Researcher: The binder covers a surface made of N-terminal loops, a helical patch and a C-terminal strand, on a DUF2634 domain-containing protein from Borrelia.

Target: MDIKVNDNFDCILNGGLKLIDAIEEQKQTLFLYLKLPKGSLSWDKAYGVDYDTLLKILKLRDKPRLEFFFTTIATELQLNLSNIETTYLKGRVGVSLYFTQGDFLEMEFSI

Starting minibinder: MEELKEKVEKRLFEIRSEFPPDSKAAKAMLNAIKLAAAIYYLGQGLIPIDKFSKSGKHSKEFYEKKLKNLDKKIDIIAEYLEKLEAQN

Structure prediction before any mutation:
Amino acid sequence: MDIKVNDNFDCILNGGLKLIDAIEEQKQTLFLYLKLPKGSLSWDKAYGVDYDTLLKILKLRDKPRLEFFFTTIATELQLNLSNIETTYLKGRVGVSLYFTQGDFLEMEFSI
Amino acid sequence: MEELKEKVEKRLFEIRSEFPPDSKAAKAMLNAIKLAAAIYYLGQGLIPIDKFSKSGKHSKEFYEKKLKNLDKKIDIIAEYLEKLEAQN
């Protein structure tokens, strides 16, 4: 169970606190995790993303290391990720992370 | 933004300590601290993701406003979580 946060980083309070669970909670957990640099949380310095490592993996087009990178995150966060897709376009790379329930998150990096 | 982030984090930790550490409310308060941190680092330009699902790039002033909005909602969120825990 978690407080619902929209894509604009607002906690949803329309007539009361909006709560989420299951797949919505997993998506929100990953959404926020990916916006936290490793070392950014004072009580859990291991939580978060090593962006230098991630960007190097993406620049090298190293799909097996990219899969390992996100599988490690999924294990840490207890997520049910089923697939990772990448798309390279003119100095940018898109990454789509799929959940086993059929839902997904996308992101884009400049490389 | 750093003073506001530290104020928000301190208040959220204080509220979290009032719930049992294994409670759903304590977990939700930790996630609110993660939200405050994410807003801060996005506002500092330290997150190299250009686009994330429907969440595009925003100005530093946008993230400052979001952190102020969270600060204003902390006590309301805490009251609602207290009520939810009392029902369980």

Modeller: Every structure and binding effect here is computed, not measured. Each variant is compared with the parent, the best design so far. Substituted residues are the binder's, and the partners they touch are the target's.

Researcher: What do Glu6Lys, Asp50Glu, Phe62Tyr and Leu81Phe do? Asp50, on the binder's strand, forms a salt bridge with Arg92.

Modeller: Predicted affinity is about the same, so the parent stays. Glu50 keeps that bridge but loses the hydrogen bonds to Ser110, while Tyr62 gains one to Asn8. These changes may cancel.

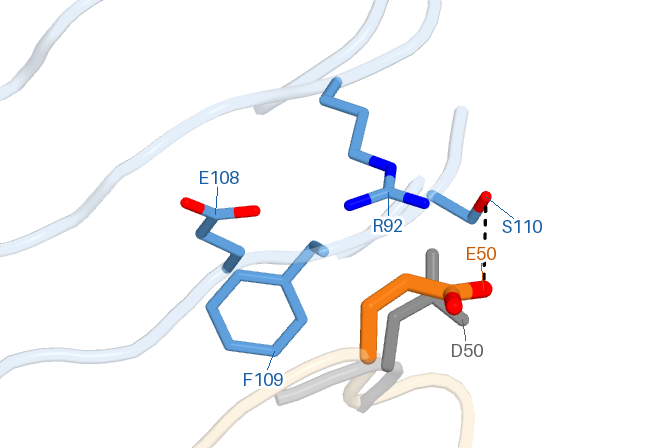
Asp50Glu beside target Arg92, Glu108 and Ser110, with the old side chain gray, the new one orange and target residues blue. Dashes in these pictures mark polar contacts in a single prediction; only those that persist from model to model count as bonds in the text.

Researcher: And Lys27Trp, Leu35Met, Ser55Tyr and Phe62Gln? Lys27 pairs with Glu25, Ser55 hydrogen-bonds to Asp7's backbone, and Phe62 touches Asn8.

Modeller: This variant is predicted to bind far more weakly. All those contacts disappear, which probably matters more than Met35, since it rests against Val5 and Phe9 as leucine does.

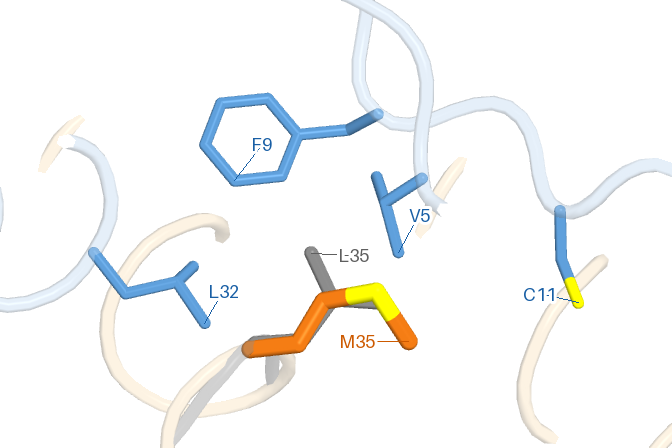
Leu35Met with target Val5, Phe9 and Leu32.

Researcher: What about Ile47Val, Asp50Glu, Lys51Arg and Lys66Arg? Loop residue Ile47 touches Lys35, Pro37 and Tyr51, and Lys66 pairs with Asp10.

Modeller: The modelled interaction gets stronger, and this becomes the parent. Arg66 keeps the salt bridge and reaches Phe9, but the other substituted positions lose contacts, leaving the gain without a clear explanation.

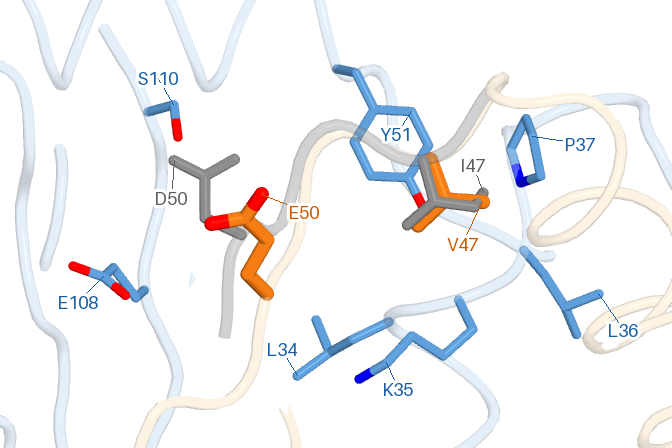
Asp50Glu and Ile47Val near target Lys35, Pro37 and Glu108.

Researcher: Take Lys24Asp, Ser55Val and Arg66Lys. Lys24 touches Met1, Ser55 grazes Asp7, and Arg66 meets Phe9 and Asp10.

Modeller: Predicted affinity hardly moves, and the parent is kept. Asp24 still touches Met1, Val55 settles against Asp7, and Lys66 pairs with Asp10, suggesting either positive residue serves there.

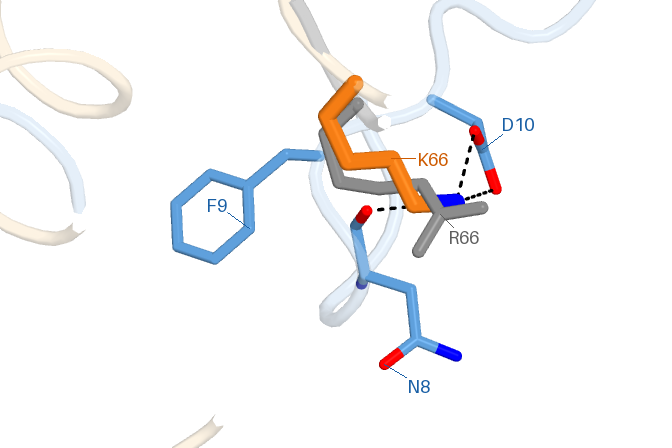
Arg66Lys beside target Asn8, Phe9 and Asp10.

Researcher: How do Leu42Asn, Leu46Lys, Ser53Asn and Ser55Val fare? Leu42, in the second helix, lies against Phe9 and Lys35, while Ser53 only brushes Glu106.

Modeller: Together they are computed to be favorable and are carried forward. Asn42 hydrogen-bonds to Lys35's backbone, and Asn53 to Asp7 and Glu106's backbone. The amides plausibly help by satisfying exposed polar groups.

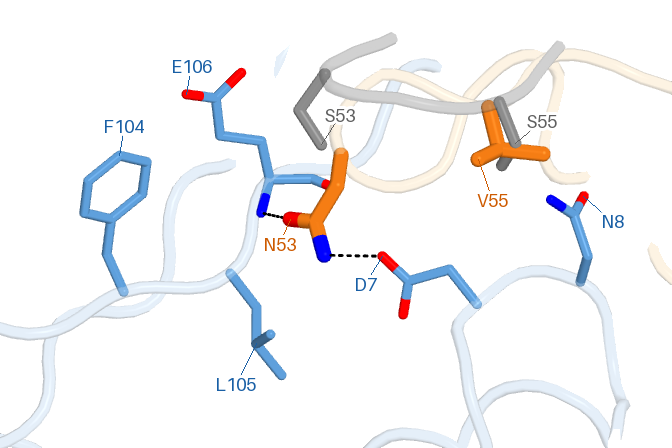
Ser53Asn and Ser55Val with target Asp7, Asn8 and Glu106.

Researcher: Consider Lys34Glu, Pro48Ile, Ile49Leu and Glu50Asn. Ile49 sits among Tyr51, Met107 and Phe109, and Glu50 pairs backbones with Glu108.

Modeller: Predicted affinity is much lower. Ile48 adds contacts, but Leu49 retains only Phe109 and Asn50 disengages. Replacing the rigid proline and its neighbors may disturb the entry into the strand.

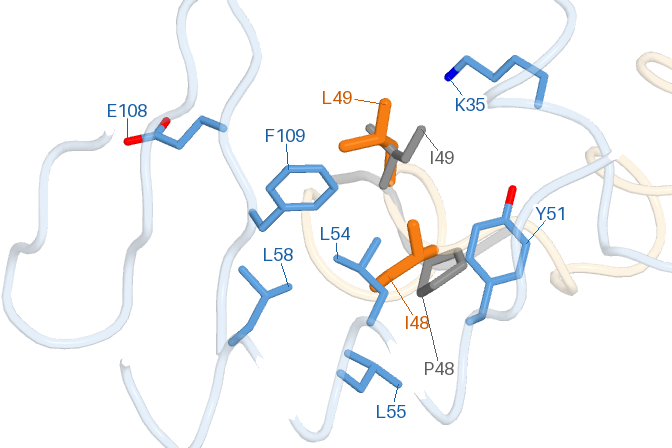
Ile49Leu and Pro48Ile near target Tyr51, Leu55 and Phe109.

Researcher: What happens with Ile76Glu, Tyr80Phe and Leu84Val in the third helix? Tyr80 rests on Gly16 and Leu17, and Leu84 on Met1.

Modeller: The variant is predicted to bind more tightly and becomes the parent. Phe80 touches Ile3, Leu17, Lys18 and Leu19, and Val84 also reaches Leu19. Without its hydroxyl, the ring may fit this largely hydrophobic patch better, though no variant isolates that substitution.

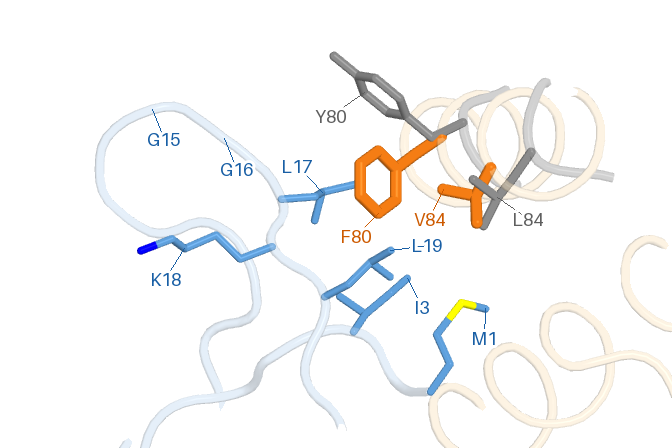
Tyr80Phe and Leu84Val with target Met1, Ile3, Leu17 and Leu19.

Researcher: And Phe13Ala, Lys27Arg, Ile77Val and Leu81Val? Phe13, in the first helix, contacts Trp43, and Ile77 spans Ile3 and Leu17.

Modeller: The modelled interaction gets weaker. Ala13 no longer reaches Trp43, and Val77 loses Ile3. The smaller side chains probably bury less hydrophobic surface.

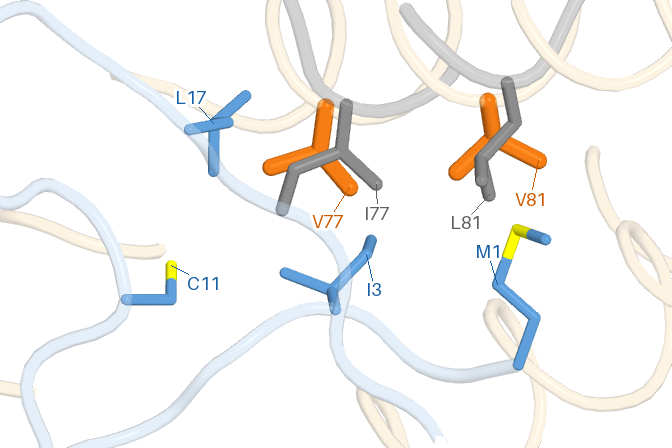
Ile77Val and Leu81Val beside target Ile3 and Leu17.

Researcher: What of Phe13Ile, Lys24Trp, Val47Leu and Tyr63Leu? Lys24 touches Met1, and Val47 meets Lys35, Pro37 and Tyr51.

Modeller: That combination is computed to be unfavorable. Trp24 only skims Met1, but the other new residues keep their partners, so the cause is unclear.

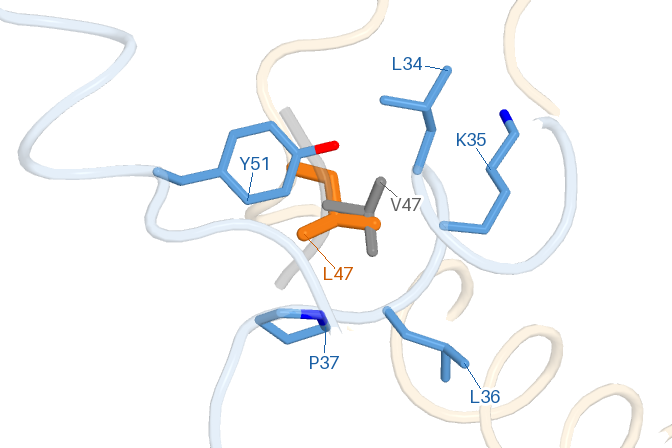
Val47Leu among target Lys35, Pro37 and Tyr51.

Researcher: Suppose we have Tyr41Ile, Val47Ala, Phe52Tyr and Asn53His. Phe52, on the strand, occupies a pocket formed by Phe31, Leu34, Lys35, Leu105 and Met107.

Modeller: The modelled interaction gets much weaker. Tyr52 only grazes Met107 and Glu108, and His53 loses the hydrogen bonds to Glu106. The greasy pocket may disfavor a hydroxyl, though the other substitutions could contribute.

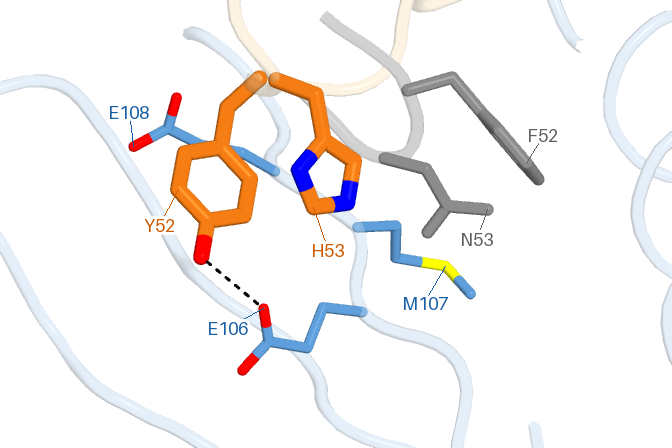
Phe52Tyr and Asn53His near target Glu106, Met107 and Glu108, with the old binder overlaid on the new pose.

Researcher: How about Phe13Ser, Ile49Asp and Phe52Trp? The old residues contact Trp43, the Phe109 patch and that pocket, respectively.

Modeller: Predicted affinity is far lower. Ser13 and Asp49 have no stable partners, and Trp52 loses Phe31, Lys35 and Leu105. Polar residues likely suit these hydrophobic sites poorly, and tryptophan may be too bulky.

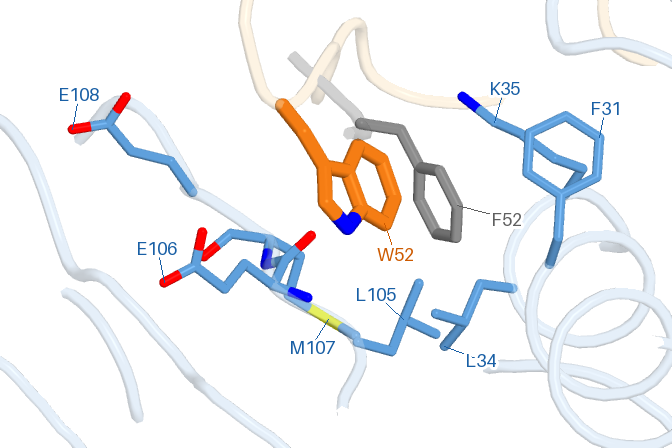
Phe52Trp with target Phe31, Leu34, Leu105 and Met107.

Researcher: What follows from Ala37Val, Glu50Lys, His58Tyr and Ile77Leu? Glu50 lies against Arg92 and hydrogen-bonds to Ser110.

Modeller: This one is predicted to bind more weakly, despite added contacts at Val37. Lys50 keeps the backbone pairing but loses Ser110 and brings positive charge near Arg92, which probably repels it.

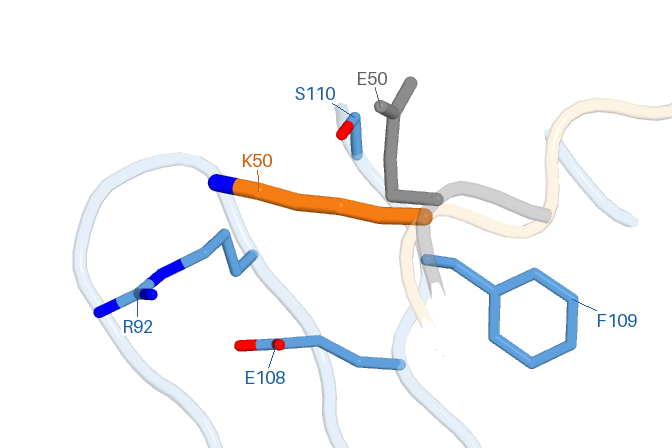
Glu50Lys beside target Arg92, Glu108 and Ser110.

Researcher: And Leu35Arg, Phe52Ile, Arg66Met and Phe80Tyr? Leu35 touches Val5, Phe9 and Leu32, and Arg66 meets Asn8, Phe9 and Asp10.

Modeller: They are computed to be strongly unfavorable. Arg35 puts a charge among the same hydrophobic partners, Ile52 loses Leu105, Met66 scarcely reaches Asn8, and Tyr80 gives up Ile3, Lys18 and Leu19. Any of these could be costly.

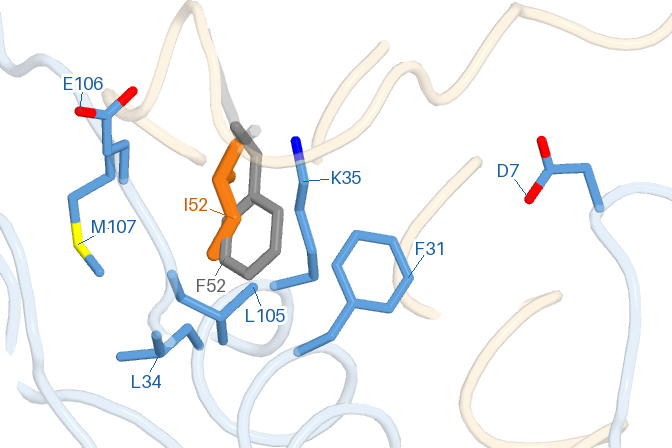
Phe52Ile among target Phe31, Leu34, Leu105 and Met107.

Researcher: Take Lys24Arg, Tyr41Phe, Glu50Asp and Phe52Asn. Tyr41 hydrogen-bonds to Ser40's backbone, while Glu50 and Phe52 hold the target's strand.

Modeller: Predicted affinity is lower. Phe41 lacks that bond, Asp50 makes only glancing contact, and Asn52 leaves the pocket. A loosened strand is a likely cause, although aspartate pairs well in the starting design.

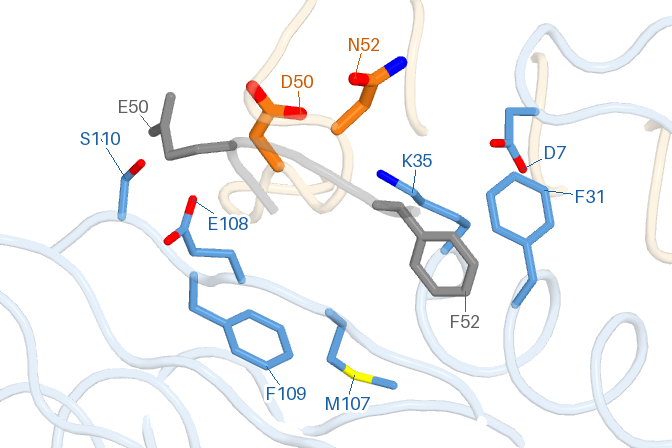
Phe52Asn and Glu50Asp near target Phe31, Lys35 and Glu108.

Researcher: What do Phe13Tyr, Ile49Ala, Asn53Gly and Phe80Trp do? Ile49 touches Tyr51, Met107 and Phe109, and Phe80 covers the patch around Ile3 and Leu19.

Modeller: The variant is predicted to bind much more weakly. Ala49 keeps only Phe109, Gly53 only its backbone pairing, and Trp80 shifts to Gly16 and Leu17. Poorer hydrophobic fit at both sites may add up.

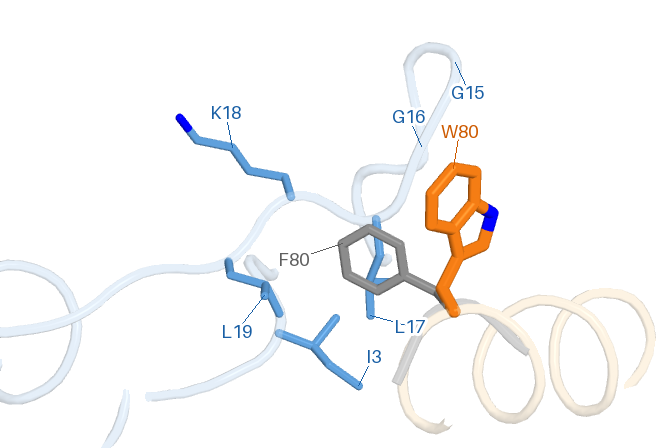
Phe80Trp with target Ile3, Gly16, Leu17 and Leu19.

Researcher: How do Leu30Phe, Glu50Leu and Arg51Gln fare? Leu30 contacts Trp43, Glu50 meets Arg92, and Arg51 forms a salt bridge with Glu108.

Modeller: The modelled interaction gets weaker. Phe30 leaves Trp43, Leu50 turns toward Leu34 and loses its backbone pairing with Glu108, and Gln51 drops the salt bridge. This stretch seems to prefer complementary charges.

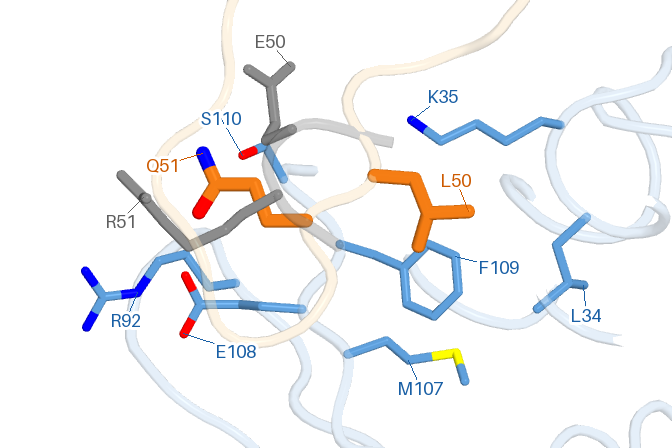
Glu50Leu and Arg51Gln beside target Leu34, Arg92 and Glu108.

Researcher: Which design is best overall?

Modeller: The parent carrying Leu42Asn, Leu46Lys, Ile47Val, Asp50Glu, Lys51Arg, Ser53Asn, Ser55Val, Lys66Arg, Ile76Glu, Tyr80Phe and Leu84Val. Its predicted affinity is far higher than the starting design's, and its interface is modelled with confidence.

Its sequence: MEELKEKVEKRLFEIRSEFPPDSKAAKAMLNAIKLAAAIYYNGQGKVPIERFNKVGKHSKEFYEKRLKNLDKKIDEIAEFLEKVEAQN

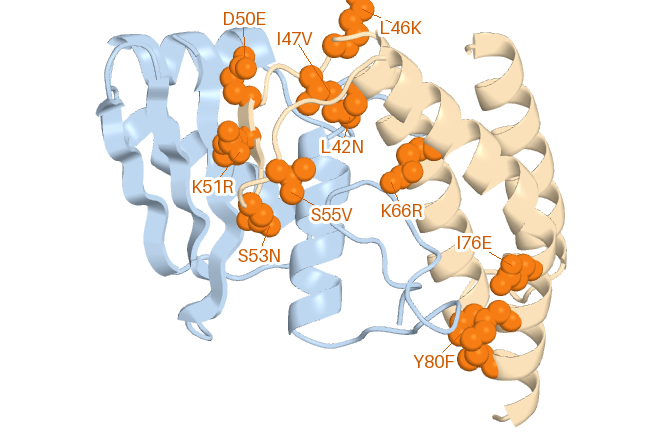
The whole final complex, target pale blue and binder pale orange, with side chains that differ from the start as orange spheres.

Researcher: So what does this target want from a binder?

Modeller: Because the substitutions come in groups, preferences at single positions are inferences. The predictions favor a short binder strand paired with the target's, anchored by hydrophobic Ile49 and Phe52. Binder Glu50 and Arg51 complement target Arg92 and Glu108, while binder Tyr41, Asn42 and Asn53 hydrogen-bond to the target's backbone.

On the helices, they favor hydrophobic cover: binder Phe13 and Leu30 on target Trp43, Leu35 on Phe9, and Ile77 and Phe80 on Ile3 and Leu17. Either lysine or arginine appears to suit binder position 66, near target Asp10.

They disfavor variants that replace binder Phe52, shrink the hydrophobic anchors, enlarge Phe80, put charge at binder positions 35 or 49, or place a positive side chain beside target Arg92.